Engineer: The target is an Ig-like domain-containing protein from Bacillota.

Target sequence: MIYSGDTVRLKCHFKSLNGQSVDPTNPTLTTYDTDQTQIEQINLDDTNKEDVGVYFVDYQVPDDKQKIIFEFRGEHNSNPIVVRDSLEIKFN

Starting minibinder: MIEEIKEDVLGKMDAFGDDELETEITLDEDNILTFRFVFEFNGKDVTVTEAFTLDENGNSLPQAMPIVVSPYDEETEDEVAAILN

How do they fit together?

Analyst: The binder's fourth strand pairs, backbone to backbone, with target Lys11, His13 and Lys15. Binder Ala64 and Pro66 face a hydrophobic patch formed by target Cys12, Phe14, Phe70, Phe72 and Val83, while binder Arg36 makes a salt bridge with target Asp85. All structures and changes in binding here are computed, not measured.

Engineer: The first candidate has methionine in place of Ser60, tyrosine in place of Pro62 and threonine in place of Met65. Ser60 grazes target Leu17, Pro62 rests on target His76, Asn79 and Ile81, and Met65 lies against target His13. What happens?

Analyst: By the model, it is about as likely to bind, so the start remains the working design. Met60 meets target Leu17 and Tyr62 hydrogen-bonds to target His76, but Thr65 keeps only the backbone pairing. Gains and losses may cancel.

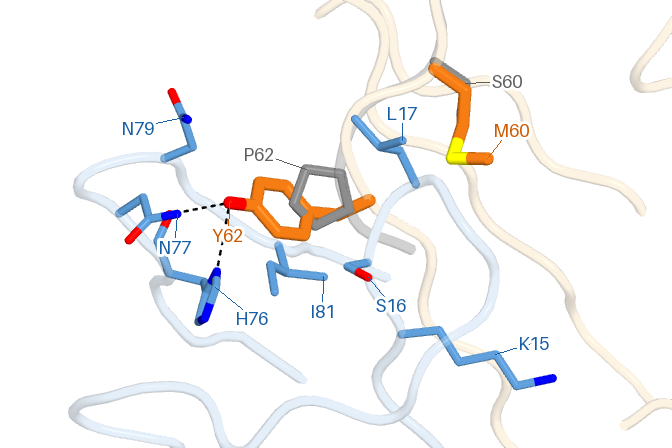
Tyrosine in place of Pro62 and methionine in place of Ser60, with old side chains gray, new ones orange, and target residues including Leu17, His76 and Ile81 blue. Each close-up shows one of several predicted models, with close polar atoms joined by dashes; a bond that most other predictions lack is treated as absent in the text.

Engineer: What about serine in place of Pro62, asparagine in place of Ser70 and tyrosine in place of Glu77? Ser70 bonds to the backbone of target Met1. Glu77 forms a salt bridge with target Lys11 and bonds to target His13, close to target Glu50.

Analyst: This is far more likely to bind, by the model, and becomes the working design. Ser62 hydrogen-bonds to the backbone of target Pro80, Asn70 keeps the bond to target Met1, and Tyr77 lies against target Lys11. The new bond and reduced repulsion from target Glu50 may both help, though no mutation is isolated.

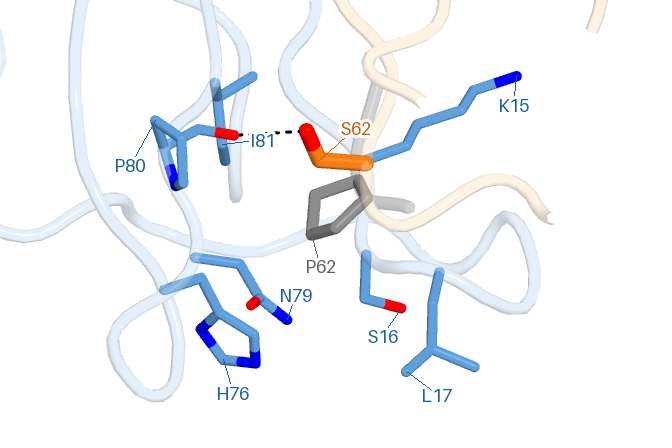
Serine in place of Pro62, near target Asn79, Pro80 and Ile81.

Engineer: Next come lysine in place of Pro66, glycine in place of Glu74 and phenylalanine in place of Asn85. Pro66 occupies the hydrophobic patch, Glu74 is near target Glu50, and Asn85 bonds to target His13 and Lys15.

Analyst: The model finds binding far less likely and cannot place the binder reliably. Burying lysine's charge is a plausible cause, but there are no contacts to confirm it.

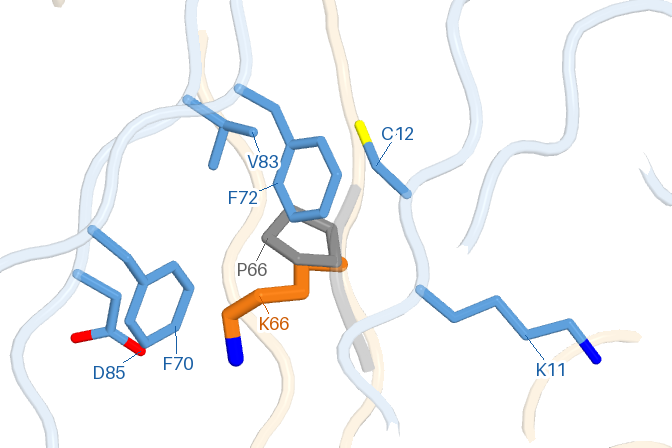
Lysine in place of Pro66, with target Cys12, Phe70, Phe72 and Val83.

Engineer: And aspartate in place of Asn70, with arginine in place of Tyr77? The old residues touch target Met1 and Lys11, respectively.

Analyst: That pair is predicted to be far less likely to bind. Asp70 bonds to the backbone of target Met1 and Ile2, but Arg77 brings a positive charge beside target Lys11. Repulsion may outweigh the added contact.

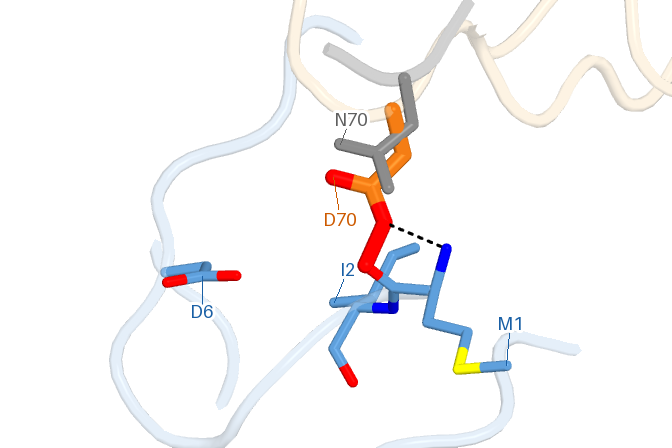
Aspartate in place of Asn70, near target Met1, Ile2 and Asp6.

Engineer: Consider histidine in place of Arg36, histidine in place of Ala64 and leucine in place of Pro66. Arg36 pairs with target Asp85, and the other two share target Val83.

Analyst: Binding becomes much less likely, by the model. His36 trades the salt bridge for a hydrogen bond, His64 reaches target Phe14 and Ile81, and Leu66 leaves target Phe70 and Val83. Binder Ser62 also loses its bond, so the added bulk may displace the strand.

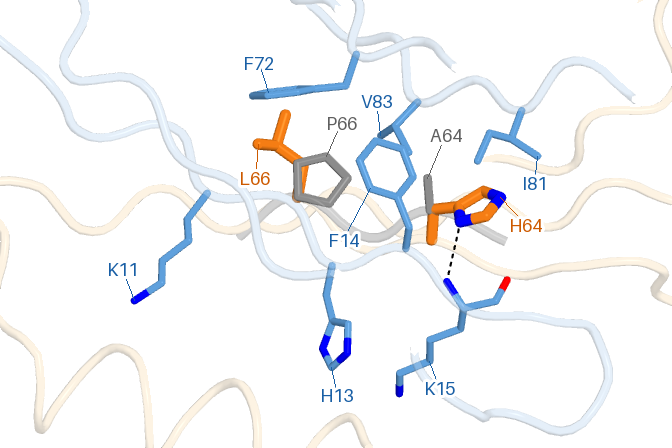
Leucine in place of Pro66 and histidine in place of Ala64, with target Phe14, Phe72 and Val83.

Engineer: What of arginine in place of Leu61, valine in place of Ala64 and phenylalanine in place of Tyr77? Leu61 pairs with the backbone of target Leu17 and touches target Asn79; the others meet target Val83 and Lys11.

Analyst: The candidate is far less likely to bind in the prediction. No dependable arrangement emerges, so contacts cannot say which mutation is responsible.

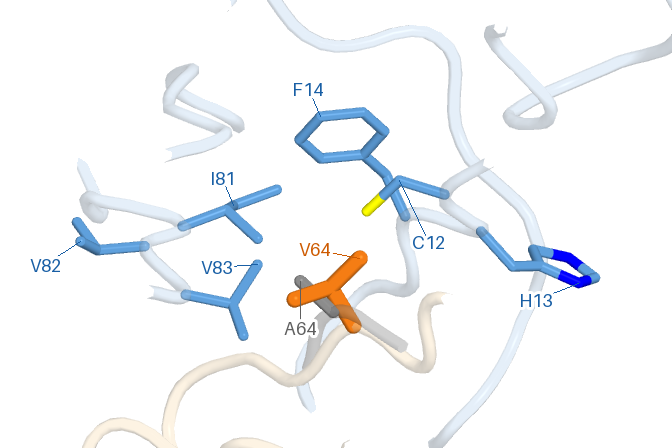
Valine in place of Ala64, overlaid on the working design's pose near target Phe14, Ile81 and Val83.

Engineer: Suppose we have lysine in place of Ser62 and lysine in place of Tyr77. The serine contacts target Pro80 and Ile81, and the tyrosine target Lys11.

Analyst: By the model, binding is far less likely, and the binder's position is uncertain. Losing serine's bond and putting a like charge near target Lys11 could both hurt.

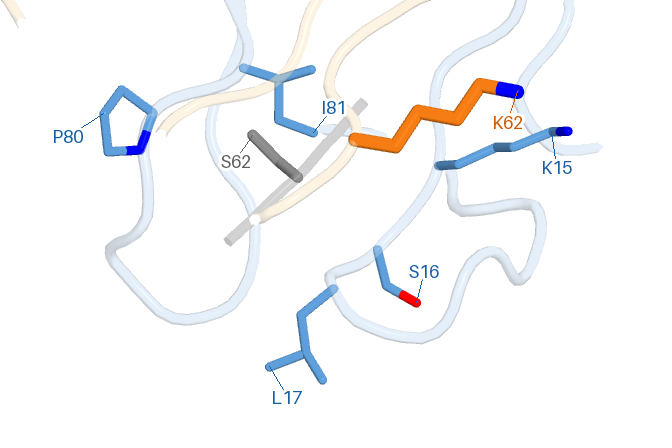
Lysine in place of Ser62, overlaid on the working design's pose beside target Pro80 and Ile81.

Engineer: How about leucine in place of Ala51 and glutamate in place of Leu61? Ala51 sits against target Val83, and Leu61 meets target Leu17 and Asn79.

Analyst: The model rates it much less likely to bind and offers no trustworthy complex. Leucine might crowd target Val83, or glutamate might suit the packing site poorly, but both are conjecture.

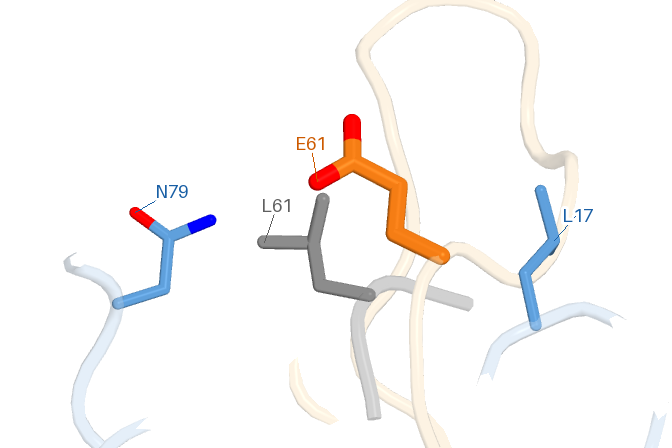
Glutamate in place of Leu61, with target Leu17 and Asn79.

Engineer: Another candidate has tyrosine in place of Thr49, glutamine in place of Ile67 and arginine in place of Glu74. Thr49 touches target Val83 and bonds to target Asp85, Ile67 pairs with target Lys11, and Glu74 neighbors target Glu50.

Analyst: It comes out far less likely to bind, by the model. Tyr49 reaches target Phe70 and Ser86 but leaves Val83, Gln67 keeps the backbone pairing, and Arg74 hardly reaches target Glu50. The ring may be too large here, and the charge reversal earns no salt bridge.

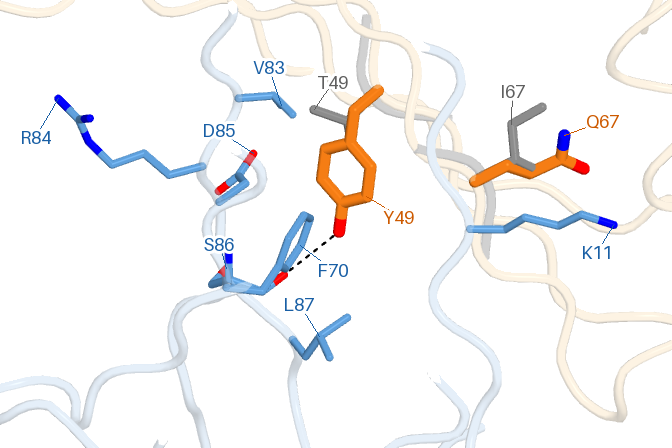
Tyrosine in place of Thr49 and glutamine in place of Ile67, with target Lys11, Phe70, Val83 and Asp85.

Engineer: Take methionine in place of Ser60, valine in place of Ser62 and isoleucine in place of Ala64. In that order, the originals graze target Leu17, bond to target Pro80 and touch target Val83.

Analyst: Binding is predicted to be far less likely. Met60 meets target Leu17 and Ile64 spreads across the hydrophobic patch, yet Val62 lacks serine's bond, and binder Asp28 and Asp30 lose their salt bridges to target Arg84. Filling the patch may pry another region away.

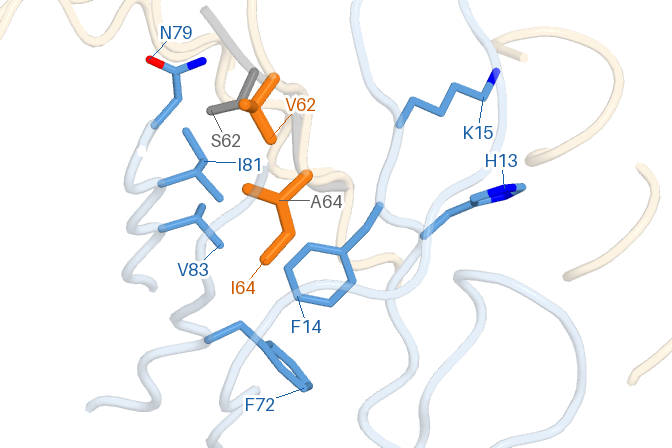
Isoleucine in place of Ala64 and valine in place of Ser62, near target Phe14, Phe72, Ile81 and Val83.

Engineer: What follows from serine in place of Met65, arginine in place of Tyr77 and glutamate in place of Asn85? Met65 pairs with target His13, Tyr77 covers target Lys11, and Asn85 bonds to target His13 and Lys15.

Analyst: The model makes this one far less likely to bind. Ser65 preserves the pairing, but Glu85 loses asparagine's bonds and Arg77 again sits by target Lys11. Lost bonds and repulsion probably both contribute.

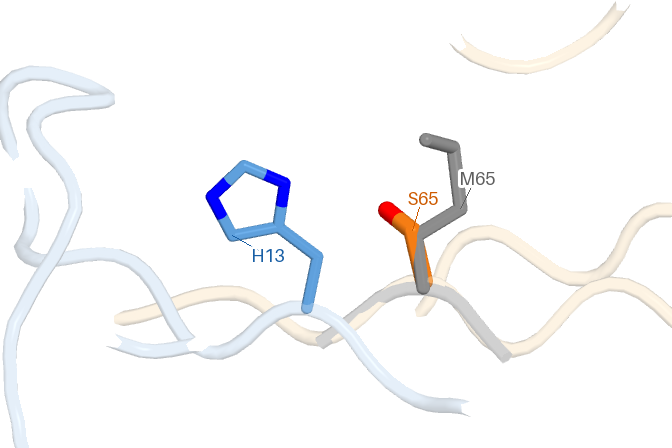
Serine in place of Met65, beside target His13.

Engineer: Now serine in place of Glu24, valine in place of Thr49 and proline in place of Ser62. Glu24 has no lasting target contact, Thr49 meets target Val83 and Asp85, and Ser62 bonds to target Pro80.

Analyst: Together they leave binding far less likely, by the model. Val49 and Pro62 still touch the target but lack the old hydrogen bonds, and the salt bridges to target Arg84 disappear. That edge of the interface may loosen, though the mutations cannot be separated here.

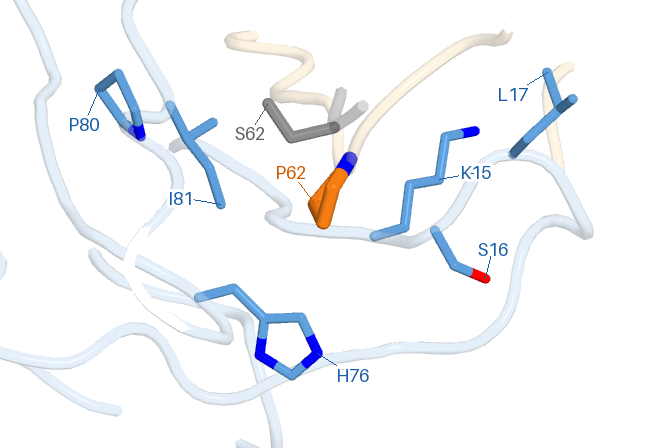
Proline in place of Ser62, near target His76, Pro80 and Ile81.

Engineer: And methionine in place of Ile32, with phenylalanine in place of Pro66? Ile32 touches target Val82, and Pro66 meets target Cys12, Phe70, Phe72 and Val83.

Analyst: That candidate is less likely to bind, the model says. Met32 adds contact with target Arg84, while Phe66 exchanges target Cys12 and Phe70 for Leu10 and Asp85. Proline's compact shape may matter more than hydrophobic bulk.

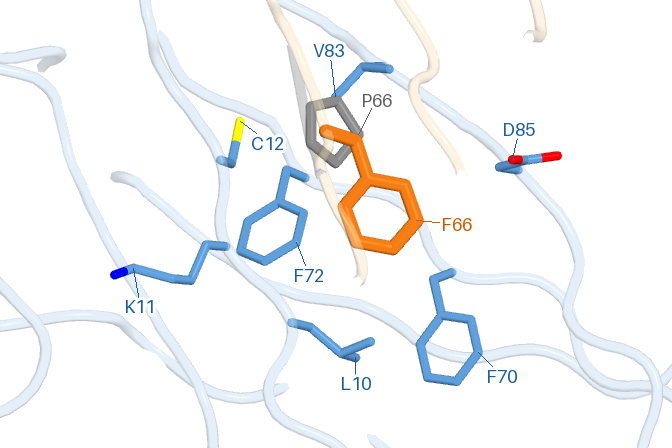
Phenylalanine in place of Pro66, among target Leu10, Cys12, Phe70 and Phe72.

Engineer: Here are threonine in place of Asp30, histidine in place of Met65 and methionine in place of Ile67. Asp30 bridges to target Arg84, while the others pair with target His13 and Lys11.

Analyst: Binding is less likely in the model. The salt bridge goes and the binder slides, so His65 pairs with target Lys15 and Met67 with target His13. This shifted register gives up contacts at target Met1 and Asp85, which may explain the decline.

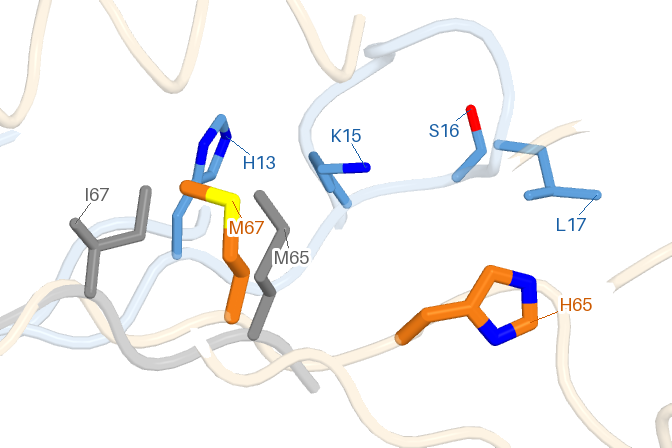
Histidine in place of Met65 and methionine in place of Ile67, with the old binder overlaid on the new pose near target His13, Lys15 and Leu17.

Engineer: What about lysine in place of Arg36, glutamate in place of Gln63 and glutamine in place of Tyr77? Their present partners are target Asp85, Lys15 and Lys11, respectively.

Analyst: By the model, it is less likely to bind. Each new residue keeps its partner. At target Lys11, binder Tyr72 loses a hydrogen bond while binder Asp78 gains a salt bridge, so the contacts give no clear explanation.

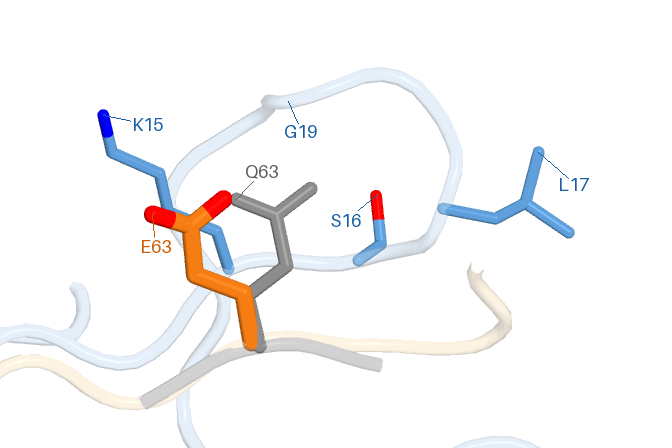
Glutamate in place of Gln63, near target Lys15, Ser16 and Leu17.

Engineer: Consider valine in place of Thr49 and leucine in place of Ser60. Thr49 touches target Val83 and bonds to target Asp85, while Ser60 only brushes target Leu17.

Analyst: This candidate is more likely to bind, by the model, and both mutations enter the working design. Val49 keeps the packing without the hydrogen bond, and Leu60 settles against target Leu17. Added hydrophobic contact plausibly helps. Since Val49 is tolerated here, its earlier candidate probably suffers from another mutation, most plausibly the loss of Ser62.

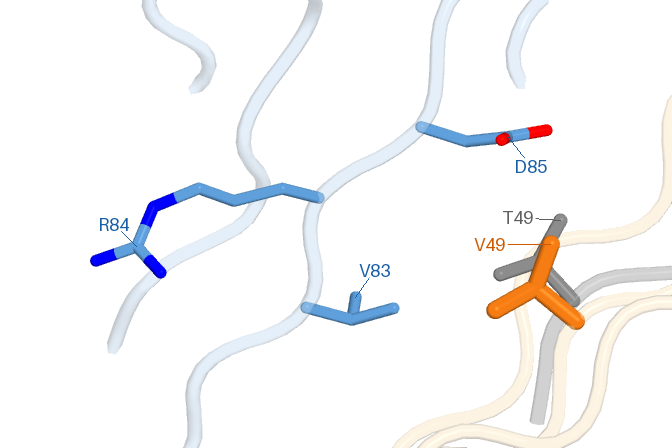
Valine in place of Thr49, beside target Val83, Arg84 and Asp85.

Engineer: How do serine in place of Ala51 and serine in place of Asn85 fare? Ala51 touches target Val83, and Asn85 bonds to target Lys15.

Analyst: They make binding far less likely, by the model. Ser51 gains a bond to the backbone of target Val82, but Ser85 scarcely reaches target Lys15. Binder Ile32 also leaves target Val82, and the salt bridges to target Arg84 vanish. The new bond apparently cannot repay those losses.

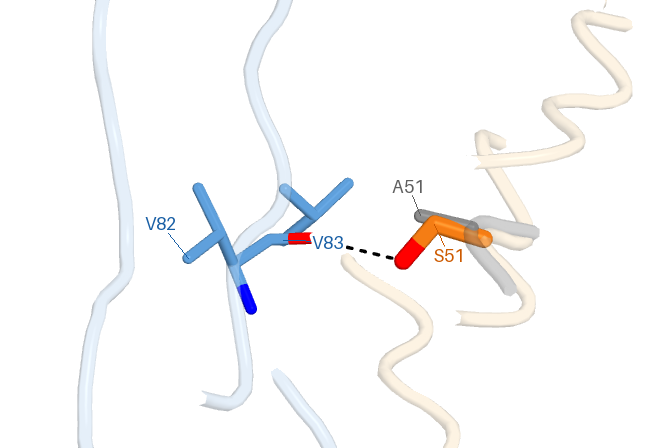
Serine in place of Ala51, next to target Val82 and Val83.

Engineer: And glutamine in place of Tyr77, with tryptophan in place of Asn85? Tyr77 now touches target Lys11 and bonds to target His13, while Asn85 bonds to target Lys15.

Analyst: The model judges it far less likely to bind. Gln77 still touches target Lys11, and Trp85 spreads over target Lys11, Cys12, His13 and Val54, but neither keeps the old hydrogen bond. The large ring may disrupt this polar network.

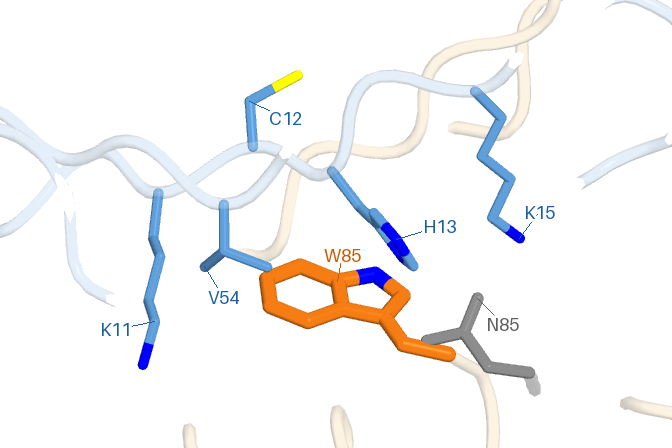
Tryptophan in place of Asn85, with target Lys11, His13, Lys15 and Val54.

Engineer: Which design is best overall?

Analyst: It carries valine in place of Thr49, leucine in place of Ser60, serine in place of Pro62, asparagine in place of Ser70 and tyrosine in place of Glu77. By the model, it is far more likely to bind than the start, and its interface is confidently predicted.

Final sequence: MIEEIKEDVLGKMDAFGDDELETEITLDEDNILTFRFVFEFNGKDVTVVEAFTLDENGNLLSQAMPIVVNPYDEETYDEVAAILN

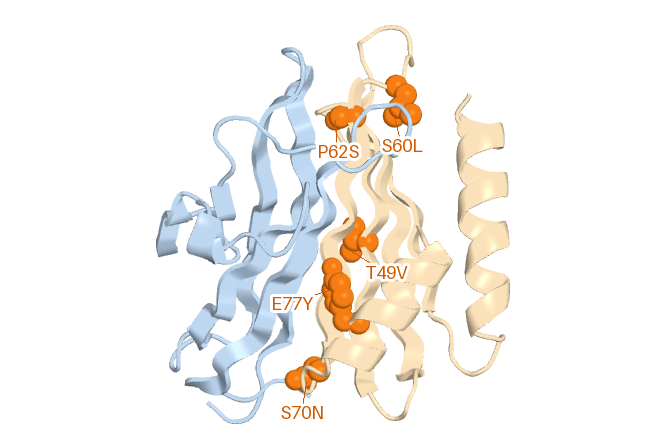
The whole final complex, with the target pale blue, the binder pale orange and side chains that differ from the start as orange spheres.

Engineer: So what does this target want from a binder?

Analyst: The predictions favor a strand held in register, with binder Gln63, Met65 and Ile67 paired to target Lys15, His13 and Lys11. Around target Val83 they favor compact nonpolar side chains: binder Val49, Ala51, Ala64 and Pro66. Nearby, hydrophobic binder Leu60 covers target Leu17, and small, polar binder Ser62 bonds to target Pro80.

At the edges they favor complementary charges, with binder Asp28 and Asp30 facing target Arg84 and binder Arg36 facing target Asp85. Neutral hydrogen-bonding residues, binder Tyr77 and Asn85, suit target His13 and Lys15.

Because the mutations come in groups, these preferences are inferences. The predictions argue against bulk or charge in the hydrophobic patch, positive charge beside target Lys11, and new local contacts that cost existing ones elsewhere.